The target is serine acetyltransferase from Bacteroidota.

Target sequence: MLLFKLITFDLPNSSVKSFLRFYFFDPTYRLLLNYRLGKFFINSNFWILRIIGKIYKRNMIIKRSCQISYKSTLGKNLKFPHPLGIVIGDEVVIGDNVIIFQSVTIGSHGSRDKRKSYPIIESGVKIYAGAKVIGGITIGENAIIGANSLVNKNVPPGSIAVGIPCRIINSRL

Starting nanobody, numbered sequentially along the chain: QLQLVESGGGLVQAGGSMRLSCAASRNDELDSMGWHRQAPGKQRELVAKIFLTAPIYADSVKGRFTISRDNTKNTVYLQMNSLKVEDTAVYYCAARISGETPYYWGQGTQVTVSS

The structures, and the effect of each sequence change, come from computational prediction rather than measurement.

We begin with F51H, in the nanobody's CDR2. When it is applied, predicted binding weakens sharply. Phenylalanine lies against the target's V93, G95, I120 and E122, while histidine keeps only E122. New contacts elsewhere don't compensate, so perhaps this largely nonpolar patch disfavors a polar ring.

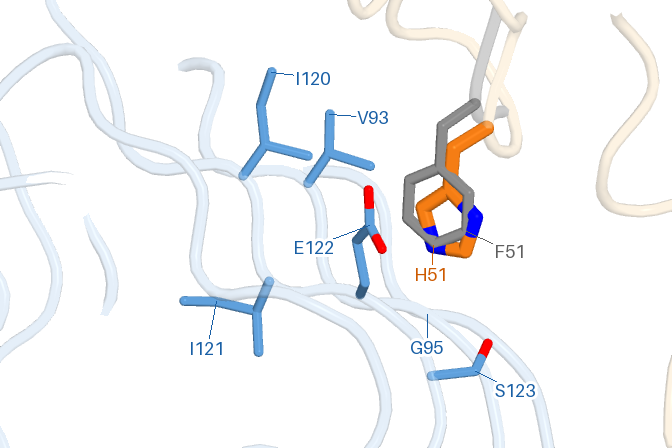
F51H, with the old side chain gray, the new one orange, and target residues including V93, I120 and E122 blue. Each close-up shows one of several predicted models, with close polar atoms joined by dashes; the text counts only contacts that most of the models share.

Relative to the baseline, still our starting design, F51Y seems to disfavor the modelled complex. Tyrosine preserves the ring's packing and adds hydrogen bonds to target S123, but the binder's G99 loses its backbone hydrogen bond to target D96. Accommodating the hydroxyl may cost more than it returns.

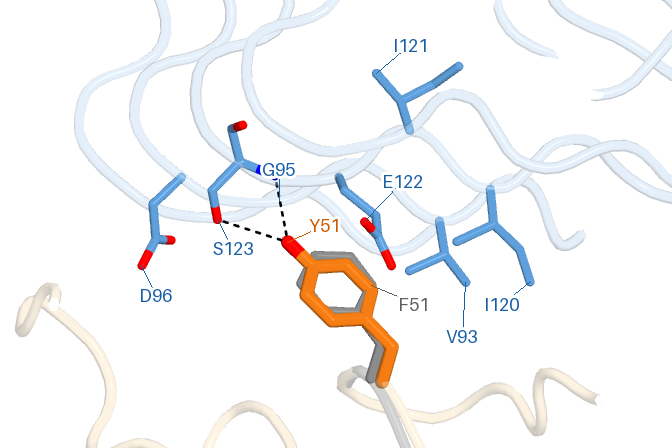
F51Y beside target V93, D96, I120 and S123.

Predicted binding after F51D is greatly reduced. The nanobody has no reliable placement, so we can't read its contacts. A plausible cause is the cost of burying a charge near the target's I120 and acidic E122.

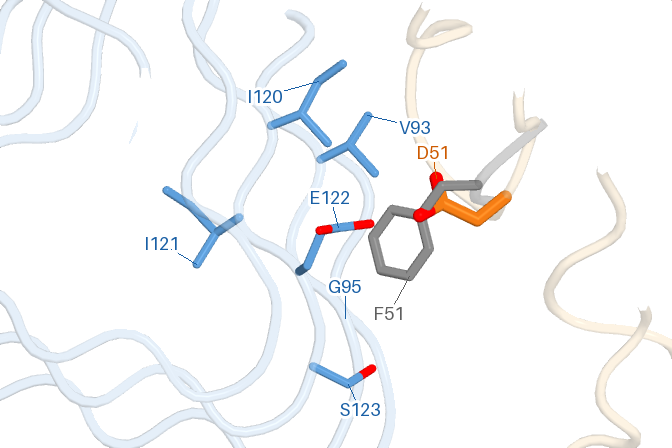
F51D laid onto the baseline's pose, near target V93, I120 and E122.

When we apply R96Y, in CDR3, binding is expected to weaken greatly. Arginine forms a salt bridge with target E141, which neutral tyrosine cannot do. That may explain the drop, though this variant's position is too uncertain to tell.

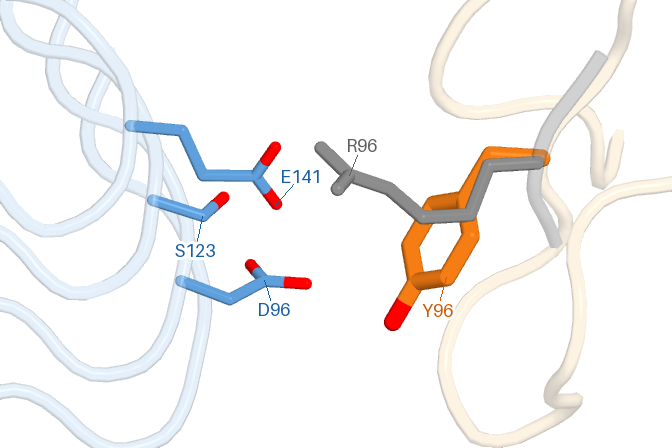
R96Y with target D96, S123 and E141.

Against the baseline, T53Q/Y103N seems to make the predicted complex less favorable. In CDR2, T53 grazes the target's T73 and V93, and in CDR3, Y103 hydrogen-bonds to target E141. Neither replacement holds a lasting contact, and we can't divide the blame between them.

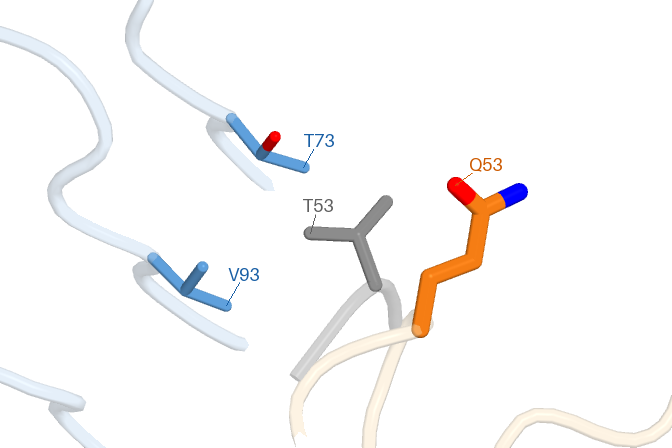
T53Q beside target T73 and V93.

Computed binding after A54M/S98Q is much reduced. Methionine in CDR2 keeps alanine's contact with target I120 and also reaches V93. Glutamine in CDR3 gives up serine's hydrogen bond to target D96 and only skims that area. Either longer side chain could be a poor fit.

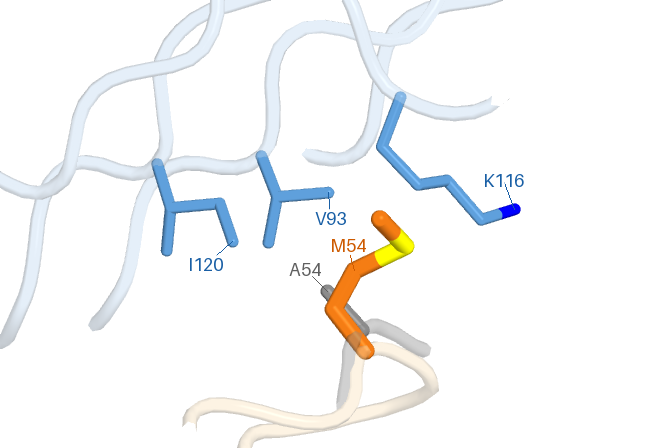
A54M near target V93, K116 and I120.

With D31E/P102H applied, binding is predicted to strengthen, and this becomes the baseline. In CDR1, glutamate remains near the like-charged target D96, but, being one carbon longer, it reaches a hydrogen bond with target S123. Position 102, in CDR3, has no stable contact before or after. Elsewhere, binder F51 gains packing with target I121, binder T53 hydrogen-bonds to target T73, and binder S98 trades its bond to target D96 for packing against K76. Glutamate offers the more visible explanation, but the substitutions arrive together.

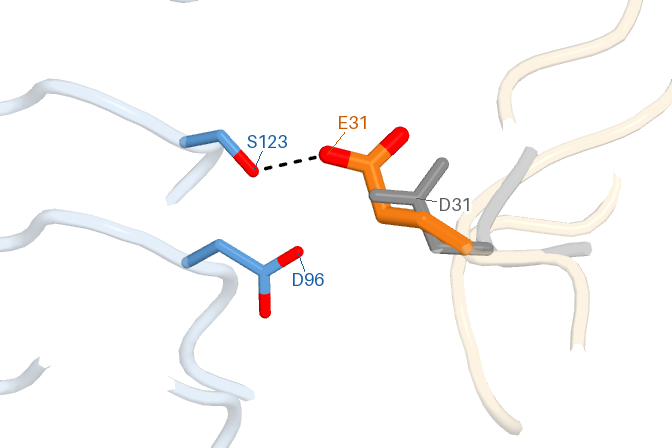
D31E with target D96 and S123.

Relative to this new baseline, F51Q/T53D appears to strongly disfavor the modelled complex. Glutamine exchanges the ring's broad packing for a hydrogen bond to the backbone of target I121, and aspartate loses threonine's bond to target T73. Either change could hurt, despite gains elsewhere.

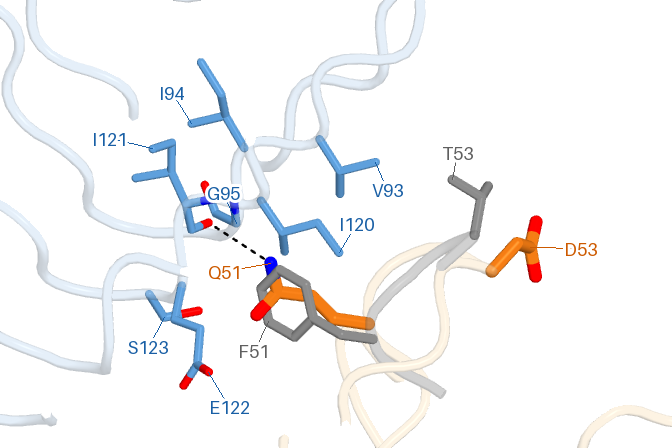
F51Q/T53D near target V93, I120, I121 and E122.

Predicted binding after F51Q alone is also far lower. Here glutamine hydrogen-bonds to target S123 in place of the ring's packing. So this substitution is damaging without T53D, which suggests that a hydrogen bond is a poor exchange for nonpolar character at position 51.

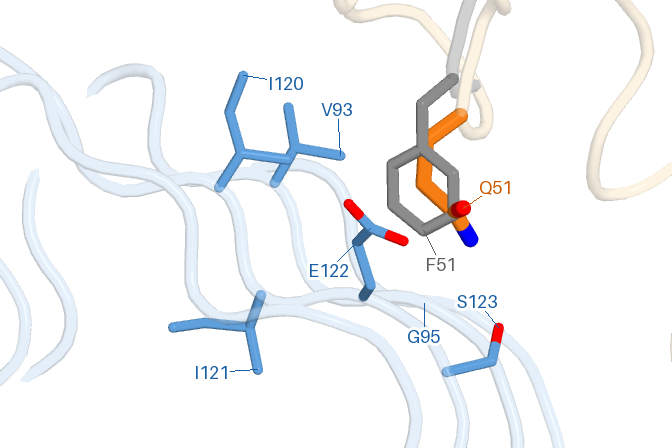
F51Q beside target I120, E122 and S123.

When P55I is introduced in CDR2, binding is expected to strengthen, and we carry it forward. Isoleucine, like proline, only brushes target I120, so its own contacts don't explain the gain. However, binder A54 now rests against target V93, and binder E31 packs against target D96 and hydrogen-bonds to its backbone. Removing proline's backbone constraint may let the nanobody settle differently.

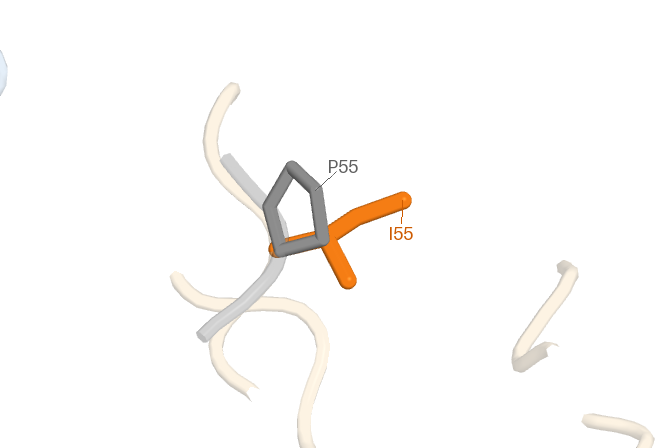
P55I, with no target residue close enough to be drawn.

Compared with that baseline, A54W seems to make the predicted complex far less favorable. Alanine fits against the target's V93 and I120, whereas tryptophan lies on T73 and V93. Those are the very residues that binder L52 now stops touching, so the large ring probably displaces its neighbor.

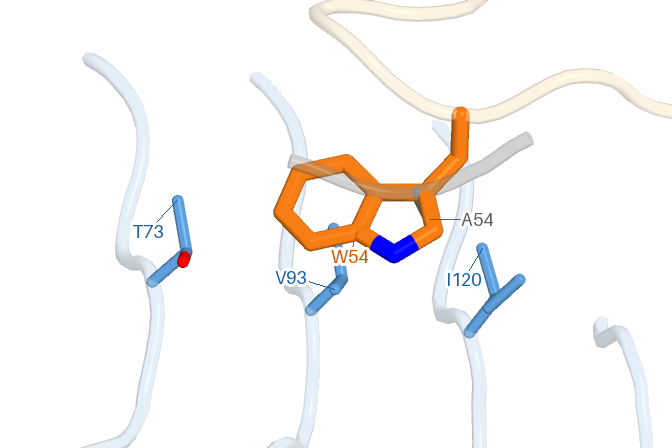
A54W with target T73, V93 and I120.

Modelled binding after E31A is reduced. Alanine removes a negative charge near target D96, which you might expect to help. But it also gives up the packing there and the hydrogen bonds to the target's D96 backbone and S123. Those contacts apparently outweigh the repulsion.

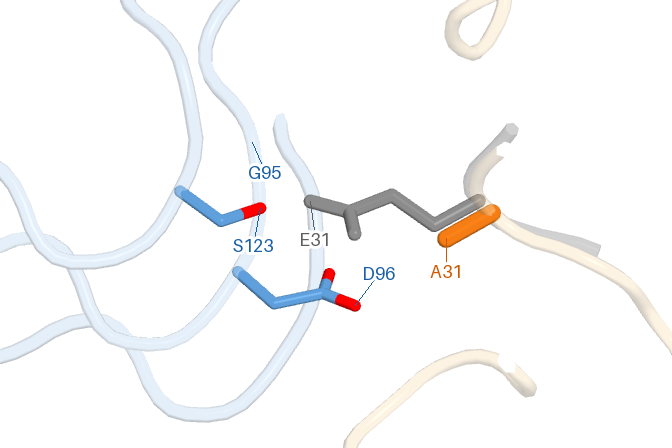
E31A near target G95, D96 and S123.

When we apply F51L, predicted binding strengthens, and the variant becomes our baseline. Leucine packs only against target E122, giving up V93, G95, I120 and I121. Binder K49 gains a salt bridge to target E141 and binder G99 a backbone hydrogen bond to target N77, while binder S98 loses its packing with target K76.

These contacts don't fully explain the result, since histidine also keeps only E122 and gains the same bridge. Across the substitutions here, the likeliest common thread is that a wholly nonpolar side chain matters more than an aromatic ring.

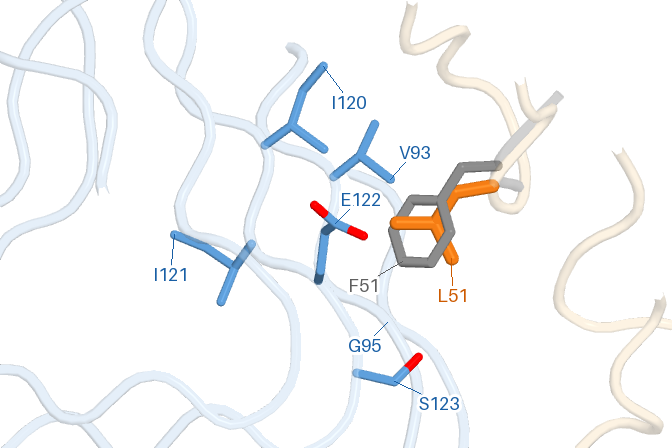
F51L beside target V93, I120 and E122.

Relative to the baseline, R96K seems to leave predicted binding about the same, so arginine stays. Lysine loses the hydrogen bond to target S123 but keeps the salt bridge to target E141. Taken with R96Y, this points to positive charge as the useful feature.

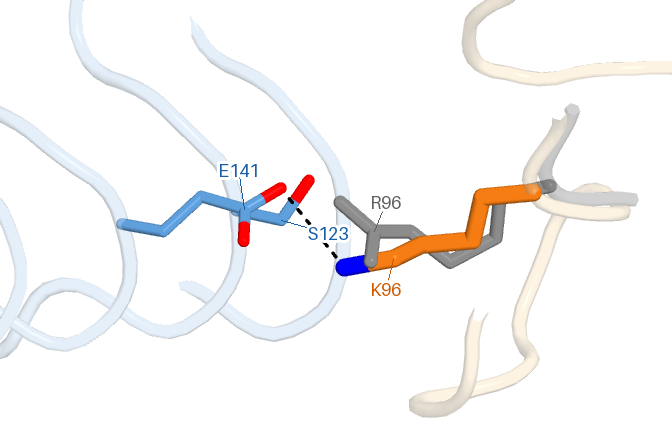
R96K with target S123 and E141.

Expected binding after E31I/S98D is greatly reduced, and no dependable binding geometry emerges. Isoleucine cannot make glutamate's side-chain hydrogen bonds, and aspartate puts a negative charge where serine lightly touches the target's K76 and acidic D96. Either could contribute.

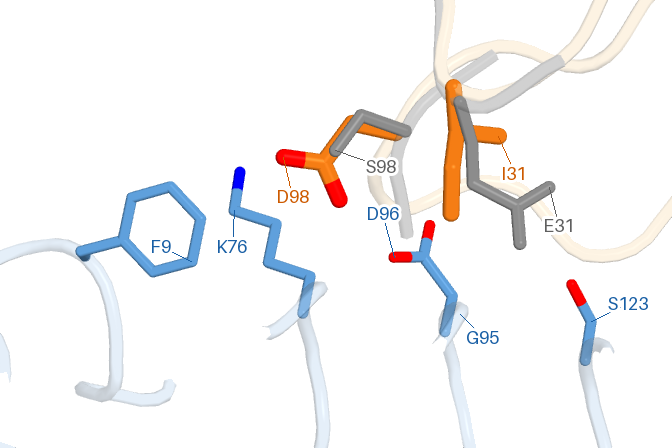
E31I/S98D laid onto the baseline's pose, near target K76, D96 and S123.

The best design overall therefore carries D31E/F51L/P55I/P102H. It is predicted to bind far better than the starting nanobody, and its interface is modelled with confidence.

Final sequence: QLQLVESGGGLVQAGGSMRLSCAASRNDELESMGWHRQAPGKQRELVAKILLTAIIYADSVKGRFTISRDNTKNTVYLQMNSLKVEDTAVYYCAARISGETHYYWGQGTQVTVSS

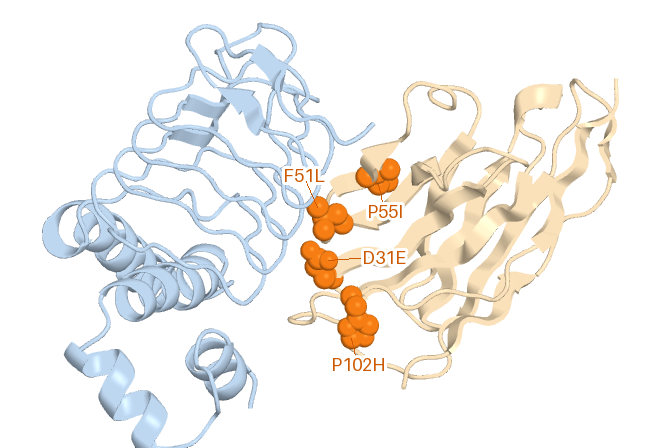
The final complex, with the target pale blue, the binder pale orange, and side chains that differ from the start as orange spheres.

So what does this target want from a binder? Against its loop surface around T73, V93, I120 and E122, the predictions favor a largely nonpolar CDR2: leucine at 51, a small alanine at 54, and L52 and I56 packing alongside, with T53 hydrogen-bonding to target T73. Isoleucine is preferred to proline at binder position 55, probably for an indirect reason.

Around that patch, they favor polar partners. Binder position 31 suits a glutamate, long enough to reach the target's S123 and D96 backbone. Binder position 96 suits a positive charge, arginine or lysine, facing target E141. That glutamate also meets the binder's Y103 and K49, and K49 bridges to target E122 as well. The backbone of binder G99 and E100 adds hydrogen bonds to the target's N77, D96 and N97.

The predictions argue against polar or charged side chains at binder position 51, great bulk at 54, trimming 31 to alanine, and giving up the positive charge at 96.